# Nanobody substitutions against a reductase C-terminal domain-containing protein

Target, a reductase C-terminal domain-containing protein from a Gammaproteobacteria bacterium: MPWFWSDQFDLKLVIVGVSHGYDTVILRGAPASRSFSACYLRGGELIAIDTVNAPKDQMAARKLIAAHVRPSPDKLADPAIPLKDTF

Starting binder, a 126-residue nanobody (VHH): QVQLVESGGGLVQAGDSLRLSCAASGRTDSRYSMGWFRQALGKEREFVAVIIPQIGRTYYTDSVKGRFTISRDNAKNTVYLQMNSLKPEDTAVYYCARARSKYIISVRDPEAYAYWGQGTQVTVSS

Predicted complex (target, then binder):
Amino acid sequence: MPWFWSDQFDLKLVIVGVSHGYDTVILRGAPASRSFSACYLRGGELIAIDTVNAPKDQMAARKLIAAHVRPSPDKLADPAIPLKDTF
Amino acid sequence: QVQLVESGGGLVQAGDSLRLSCAASGRTDSRYSMGWFRQALGKEREFVAVIIPQIGRTYYTDSVKGRFTISRDNAKNTVYLQMNSLKPEDTAVYYCARARSKYIISVRDPEAYAYWGQGTQVTVSS
């Protein structure tokens, strides 16, 4: 195996919601780190989140998607702001 | 400054395949998302596909999903659009674009892209 598998494939990916029909993707955190999320918006509404080693975002995601929240893109892009405080 | 140059367009028949290339030069940065848009005569420029390198994901407009594949060769600073099972409705000028932000990617909005190529014509006859 000529690649550095353990660093790049030691990620816990959890997909929450259905991203179909999104118009915007917001990256929370740097993917070069081992912890980040991709947030999917449609018309300003959060419809899905892919979490990578991000247990706080993972735990919050289902409730926020179900509540049809409309978070600020700038706050979403700041991983220091908890998801519940982005709307 | 980044310059984007598309190539590979042409006239083909329905059902054919075609591969578009977008060569980037200048101050390239592989962390920025790259996308393809198209504009048919008399219509607005529409999103086709994007590759988001920081998460290793690609996204497609519904009408091309399963037929088109976006990919990237970082060593050549080149993004590709492989177009299979072409239909007459795919006829358009195809534009390569680079996203304005590394972190906030409004994939369907042309104004979210800071650099554009001049376009390459794809014509699909029935």
């Amino acid at each position: 195996m000529p690649w550095f598998w353990s660093d790049q494939f030691d990620l816990k990916l959890v997909i929450v919601g259905v991203s179909h029909g999104y118009d915007t993707v917001i990256l929370r955190g740097a993917p070069a780190s081992r912890s980040f999320s991709a947030c999917y918006l449609r018309g300003g509404e959060l419809i899905a989140i892919d979490t990578v080693n991000a247990p706080k975002d993972q735990m919050a995601a289902r409730k926020l998607i179900a509540a049809h929240v409309r978070p600020s893109p700038d706050k979403l892009a700041d991983p220091a702001i908890p998801l519940k405080d982005t709307f | 400054q980044v310059q984007l140059v598309e190539s590979g367009g042409g006239l083909v028949q329905a059902g054919d395949s075609l591969r578009l290339s977008c060569a980037a030069s200048g101050r390239t940065d592989s962390r920025y998302s790259m996308g393809w848009f198209r504009q048919a005569l008399g219509k607005e420029r529409e999103f086709v596909a994007v590759i988001i390198p920081q998460i290793g994901r690609t996204y497609y407009t519904d009408s091309v999903k399963g037929r088109f594949t976006i990919s990237r060769d970082n060593a050549k600073n080149t993004v590709y659009l492989q177009m299979n099972s072409l239909k007459p409705e795919d006829t358009a000028v195809y534009y390569c674009a680079r996203a304005r932000s590394k972190y906030i990617i409004s994939v369907r909005d042309p104004e979210a892209y800071a650099y554009w190529g001049q376009g390459t014509q794809v014509t699909v006859s029935s």

The site centred on a target strand running from Asp23 to Leu27. The binder's CDR3 loop lay alongside it, with Tyr103, Ile105 and Val107 making backbone hydrogen bonds to target Leu27, Val25 and Asp23, respectively. CDR2 covered an adjoining patch that included target Tyr22, Pro31, Phe36, Tyr40 and Asp50.

All structures and binding outcomes here were computed, and none was measured. Each variant was compared with its parent, the best design up to that point. Residues are numbered sequentially along each chain, not by an antibody scheme.

## Variant 1: Y103V

In the modelled complex, Y103V bound far less favorably than the parent. Binder Tyr103 had paired its backbone with target Leu27, whereas the variant could not be placed reliably on the target. Valine can form the same backbone bond, so the loss may reflect how its short, branched side chain affected the shape of CDR3.

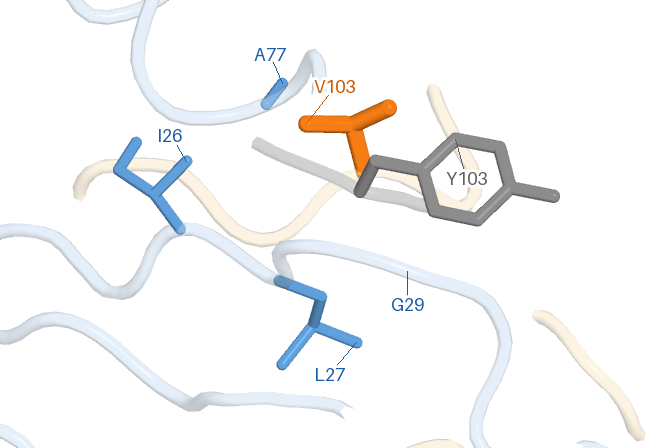
Y103V laid onto the parent's pose, with the old side chain gray, the new one orange, and target Ile26, Leu27, Gly29 and Ala77 blue. Each close-up shows one of several predicted models, with close polar atoms joined by dashes; the text goes by what most predictions agree on, which may be fewer bonds.

## Variant 2: Q54L and R108M

With Q54L and R108M, predicted binding deteriorated. In the parent, CDR2 Gln54 rested against target Leu27 and Pro31, and CDR3 Arg108 hydrogen-bonded to the backbone of target Tyr22. Both substitutions removed polar groups, but the variant had no dependable binding geometry, and their effects could not be separated.

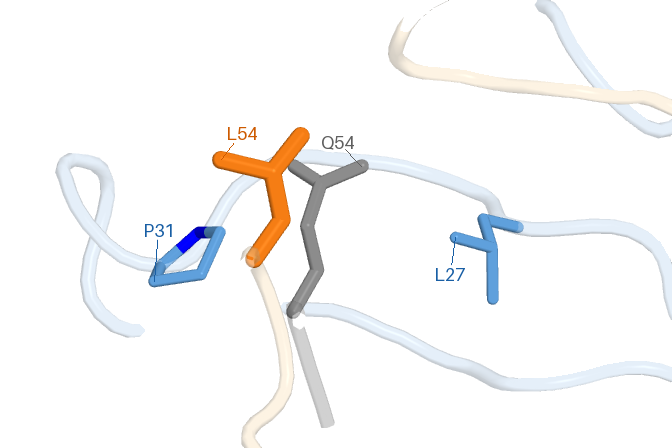
Q54L beside target Leu27 and Pro31.

## Variant 3: P53G and Q54L

As a result of P53G and Q54L, computed affinity decreased sharply. Binder Pro53 had made no lasting target contact, but it directly preceded Gln54, which lay against target Leu27 and Pro31. The variant's position on the target was uncertain. Exchanging rigid proline for flexible glycine may have loosened CDR2, although Q54L could also have contributed.

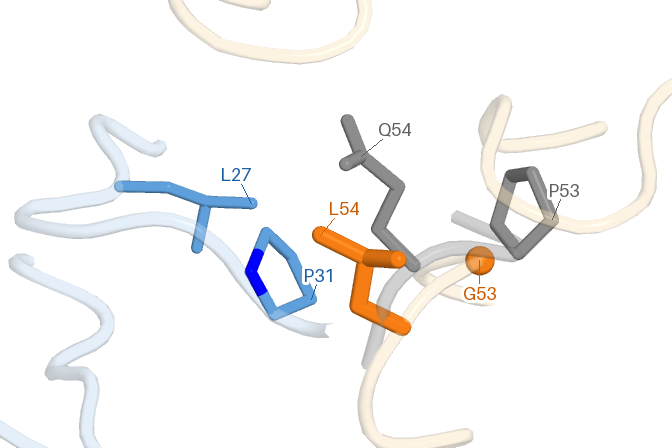
P53G and Q54L with target Leu27 and Pro31.

## Variant 4: Y59N

Y59N was predicted to help binding greatly. In CDR2, Tyr59 had packed against target Tyr22 and Tyr40 and hydrogen-bonded to the latter. Asn59 gave up Tyr40 but stayed against Tyr22 and formed a hydrogen bond to it. Binder Arg57 gained packing against target Tyr40, while binder Ile105 and Val107 lost theirs against target Leu27 and Tyr22, respectively.

A compact amide probably fitted beside the target tyrosines more easily than another aromatic ring did. This variant became the parent.

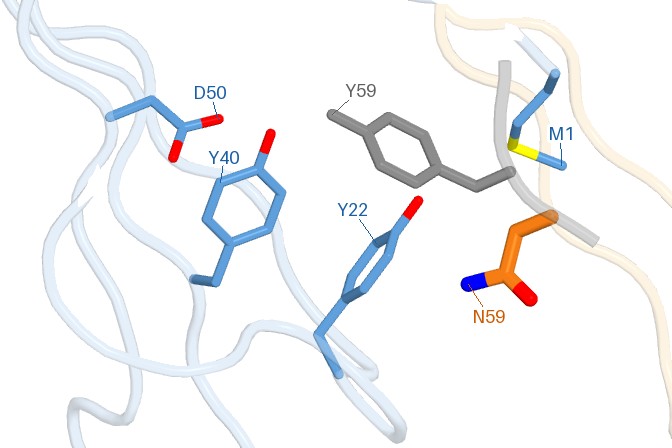
Y59N among target Tyr22, Tyr40 and Asp50.

## Variant 5: I104L

For the I104L variant, predicted affinity fell steeply. CDR3 Ile104 had nestled against target Ile26 on the strand and the helical residues Pro73 and Ala77. Leu104 kept Ile26 and Pro73 but lost Ala77, and a new hydrogen bond from binder Asn59 to the backbone of target Tyr22 did not compensate. Leucine and isoleucine differ only in where they branch, which suggested that this hydrophobic patch was sensitive to shape.

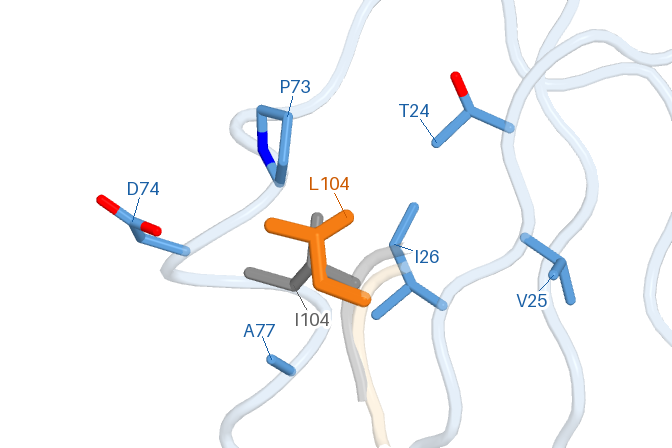
I104L with target Ile26, Pro73 and Ala77.

## Variant 6: K102P and S106R

In the modelled complex, the variant with K102P and S106R bound more favorably than the parent. CDR3 position 102 only grazed target Leu27, whether as lysine or as proline. At binder position 106, the serine's hydrogen bond to target Thr24 gave way to arginine packing against the same residue.

Proline may have stiffened the approach to the paired strand, or the long arginine may have covered Thr24 better. Neither substitution was tested alone, and both were carried forward.

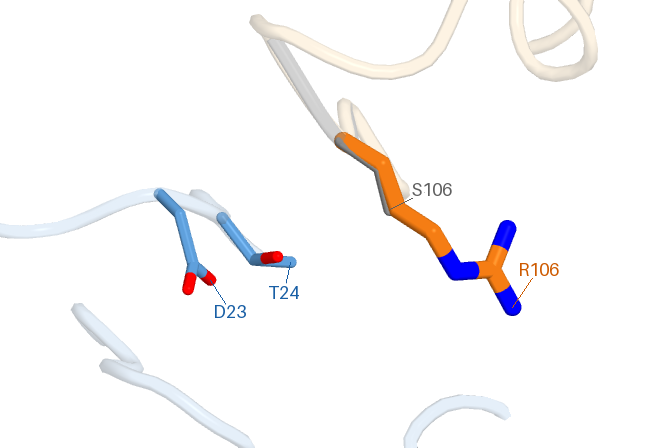
S106R beside target Asp23 and Thr24.

## Variant 7: P110E

With P110E, predicted binding held about steady. Neither proline nor glutamate at this CDR3 position made a persistent contact with the target, which probably explained why a change in both charge and backbone freedom mattered so little. The parent was retained with Pro110.

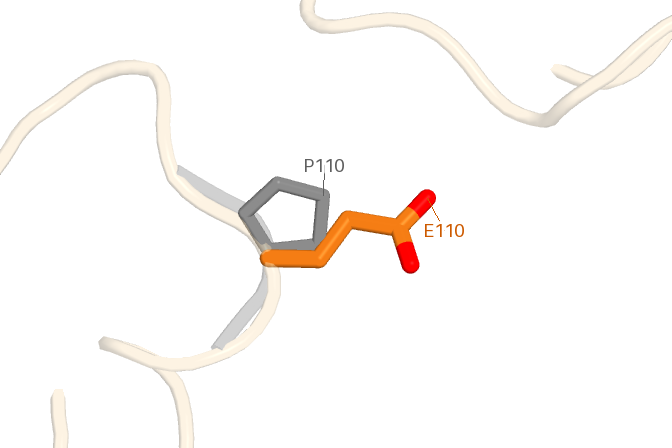
P110E, with no target residue near enough to be drawn.

## Variant 8: Y103R and I104L

After Y103R and I104L, expected affinity decreased greatly. Binder Arg103 preserved the backbone hydrogen bond to target Leu27 but lost the packing that Tyr103 made against it in this parent. Binder Leu104 again lacked the contact with target Ala77. Because I104L alone had already been very costly, the result said little about arginine at 103.

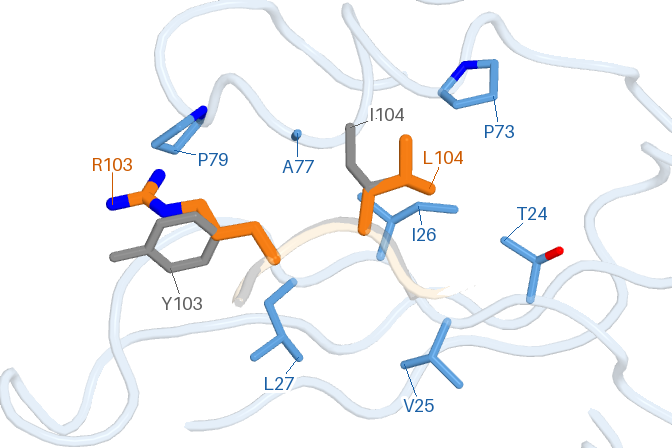
Y103R and I104L with target Ile26, Leu27, Pro73 and Ala77.

## Variant 9: S33D and A99G

Together, S33D and A99G were predicted to help binding. Neither position 33 in CDR1 nor position 99 in CDR3 touched the target consistently, before or after, and binder Ile52 lost its packing against target Val25. The contacts therefore did not explain the gain, though an indirect effect on loop shape was possible. Both substitutions joined the parent.

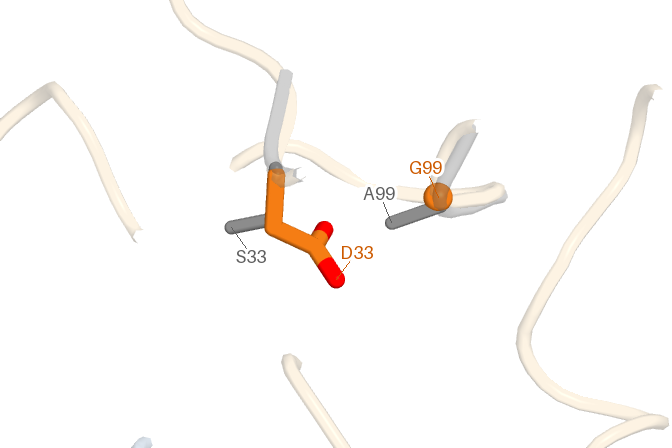
S33D and A99G, with no target residue close enough to appear.

## Variant 10: I52A and P102L

For the variant with I52A and P102L, computed affinity fell far below the parent's. Binder Ile52 had only brushed target Tyr22 and Val25, as Pro102 had target Leu27, yet the variant had no well-defined placement. These residues may have served mainly to support their loops, through bulk at 52 or rigidity at 102, but the paired change could not show which mattered.

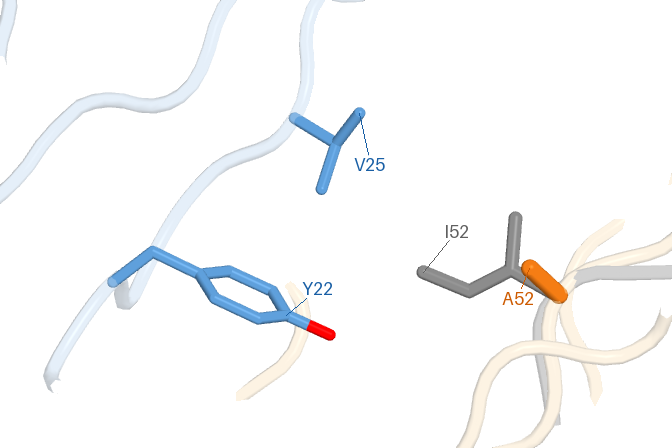
I52A laid onto the parent's pose, near target Tyr22 and Val25.

## Variant 11: I104L

Modelled on the current parent, I104L again bound less favorably. Where binder Ile104 had sat firmly against target Ile26, Pro73 and Ala77, leucine made only glancing contact with target Val25, Ile26, Pro73 and Asp74. The preference for isoleucine had thus survived the other changes to CDR3.

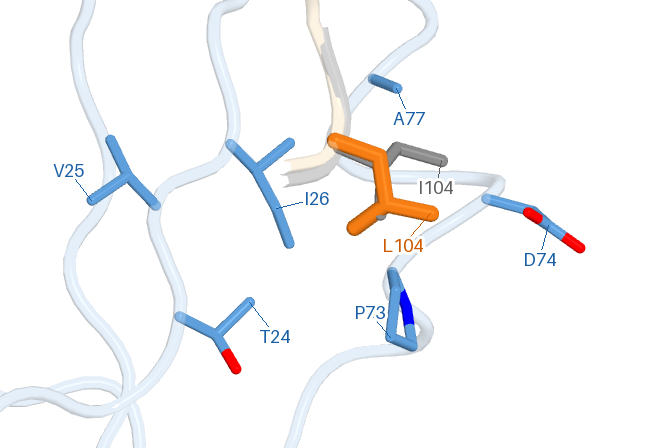
I104L among target Val25, Ile26, Pro73, Asp74 and Ala77.

## Variant 12: R57I and N59Y

With R57I and N59Y, predicted binding deteriorated. CDR2 Arg57 had formed a salt bridge with target Asp50, hydrogen-bonded to target Ser19 and Tyr40, and leaned on Tyr40. Ile57 kept only the packing. The restored binder Tyr59 scarcely met target Tyr22, losing the hydrogen bonds that Asn59 had made to its side chain and backbone.

Binder Ile55 gained contact with target Leu27, and binder Val107 and Arg108 with target Tyr22. These gains apparently did not offset the losses at one or both substituted positions.

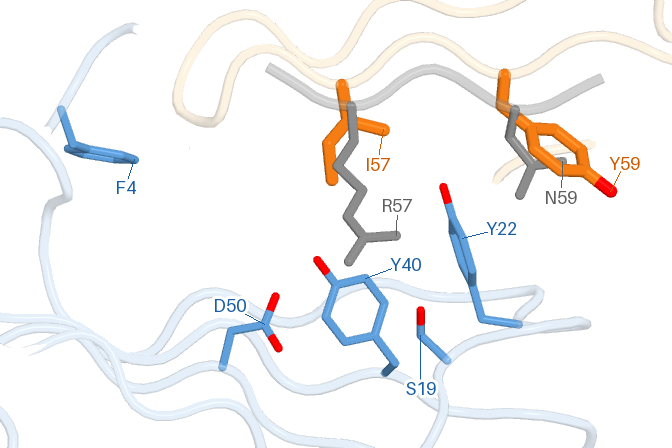
R57I and N59Y with target Ser19, Tyr22, Tyr40 and Asp50.

## Variant 13: I104T

As a result of I104T, computed affinity decreased sharply. Binder Thr104 still met target Ile26 but no longer packed against Pro73 or Ala77. New contacts from binder Ile55 to target Val25 and Tyr40, and from binder Tyr103 to target Ala30, did not make up for this. Threonine branches at the same carbon as isoleucine but is shorter and polar, so the patch seemed to require nonpolar reach as well as that branching.

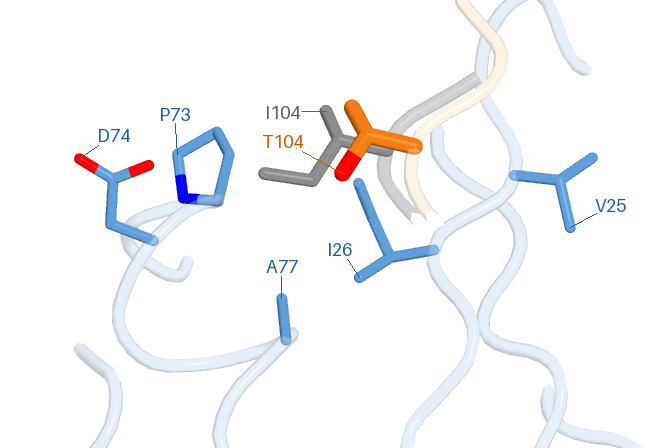
I104T with target Ile26, Pro73 and Ala77.

## Variant 14: R57M and I104T

R57M with I104T was predicted to hurt binding severely. Binder Met57 stayed against target Tyr40 without arginine's polar bonds, and binder Thr104 again kept only target Ile26. Binder Asn59 lost its bond to the backbone of target Tyr22, while binder Ile55 and Tyr103 gained packing against target Leu27 and Ala30, respectively. I104T alone had produced a similarly large loss, so the effect of methionine remained unclear.

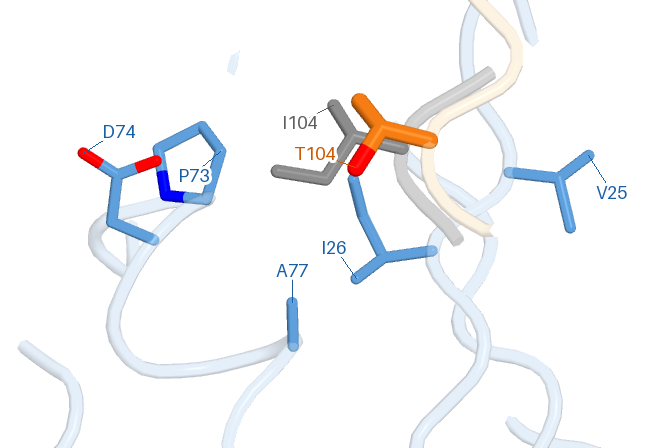
I104T in the double variant, near target Ile26, Pro73 and Ala77.

## Variant 15: R57I

For the R57I variant, predicted affinity stayed about level. Binder Ile57 remained against target Tyr40 but gave up the salt bridge to Asp50 and the hydrogen bonds to Ser19 and Tyr40. Binder Asn59 also lost its bond to the backbone of target Tyr22, while binder Ile52 and Ile55 gained packing against target Val25 and Leu27, respectively.

Arginine's polar bonds may have added little, since they compete with bonds to water, or the new packing may have replaced them. The result also pointed to N59Y as the costly change in variant 12. The parent kept Arg57.

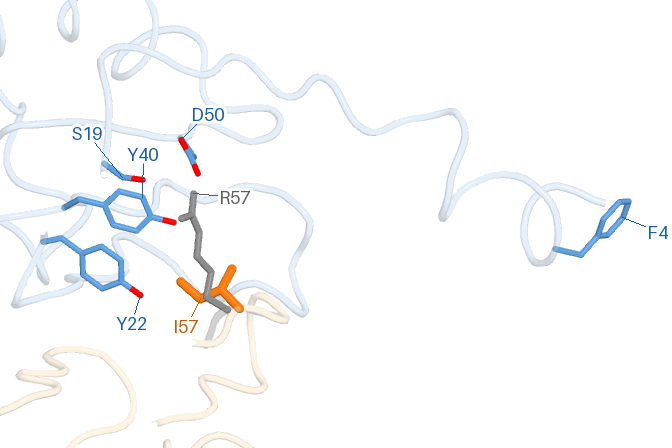
R57I with target Ser19, Tyr22, Tyr40 and Asp50.

## Variant 16: Q54R and R106G

In the calculations, the variant with Q54R and R106G bound far less favorably than the parent. Binder Gln54 had lain against target Leu27 and Pro31, and binder Arg106 against target Thr24, but no trustworthy arrangement emerged for the variant. A charge at 54 may have suited its nonpolar neighbours poorly, or glycine at 106 may have cost packing and loosened CDR3.

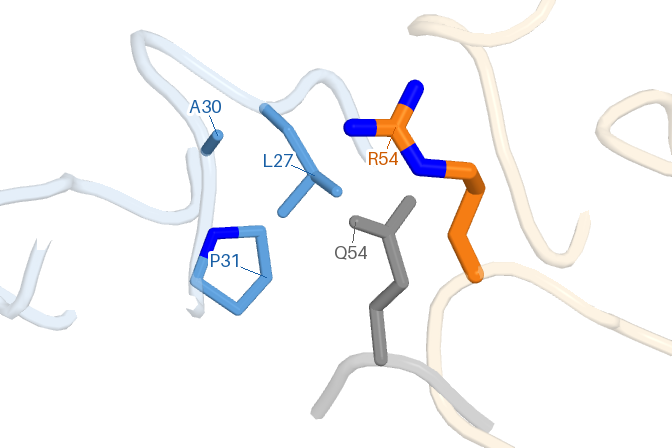
Q54R beside target Leu27, Ala30 and Pro31.

## Variant 17: I52F and I105Y

With I52F and I105Y, modelled binding deteriorated. Binder Phe52 packed against target Tyr22 and Val25, which Ile52 had only skimmed. Binder Tyr105 kept isoleucine's backbone bond to target Val25 and its packing against Val25 and Leu27. Elsewhere, binder Asn59 lost its bond to the backbone of target Tyr22, and binder Arg106 its packing against target Thr24. One or both aromatic rings may have nudged these neighbours out of place.

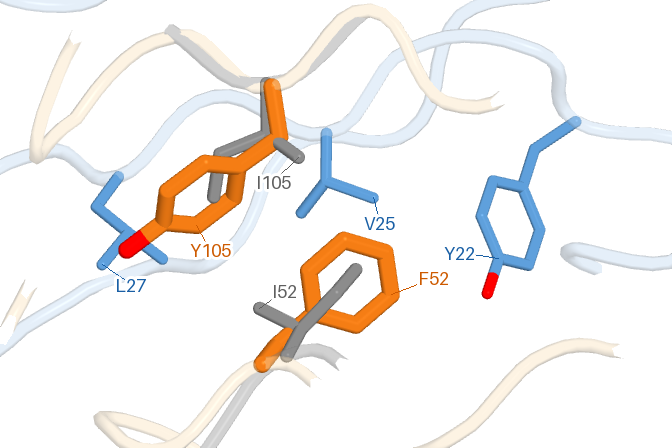
I52F and I105Y with target Tyr22, Val25 and Leu27.

## The resulting design

The best design overall was variant 9, which carried S33D, Y59N, A99G, K102P and S106R. It was predicted to bind far better than the starting nanobody, and its interface was modelled with confidence.

Final sequence: QVQLVESGGGLVQAGDSLRLSCAASGRTDSRYDMGWFRQALGKEREFVAVIIPQIGRTNYTDSVKGRFTISRDNAKNTVYLQMNSLKPEDTAVYYCARGRSPYIIRVRDPEAYAYWGQGTQVTVSS

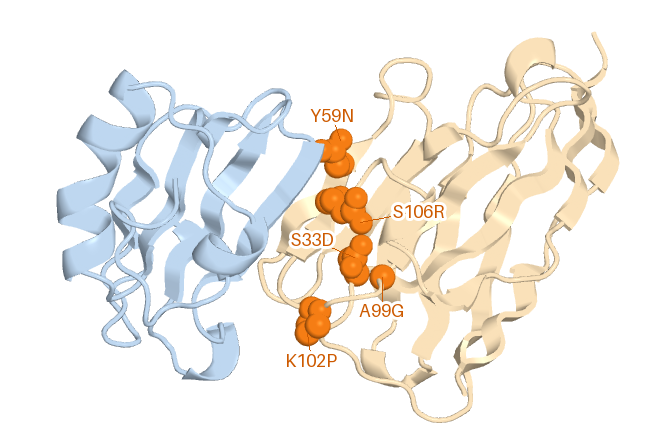
The whole final complex, with the target pale blue, the binder pale orange, and the side chains that differ from the start as orange spheres.

## What this target wants from a binder

The predictions favored a CDR3 that paired with the target strand through the backbones of Tyr103, Ile105 and Val107. The clearest side-chain preference was for isoleucine at binder position 104, spanning target Ile26, Pro73 and Ala77. Leucine and threonine both fell short there, and valine was strongly disfavored at 103.

In CDR2, the predictions favored a small polar asparagine over tyrosine at 59, hydrogen-bonding to target Tyr22. Binder Gln54 covered target Leu27 and Pro31, and binder Ile55 met target Phe36. Position 57 accepted either arginine or isoleucine against target Tyr40, so the salt bridge appeared dispensable.

Binder Pro102 with Arg106, and Asp33 with Gly99, were favored as pairs. Disfavored combinations included those with glycine at 53 or 106, leucine or arginine at 54, alanine at 52 with leucine at 102, and aromatic rings at both 52 and 105, although none of these changes was tested alone.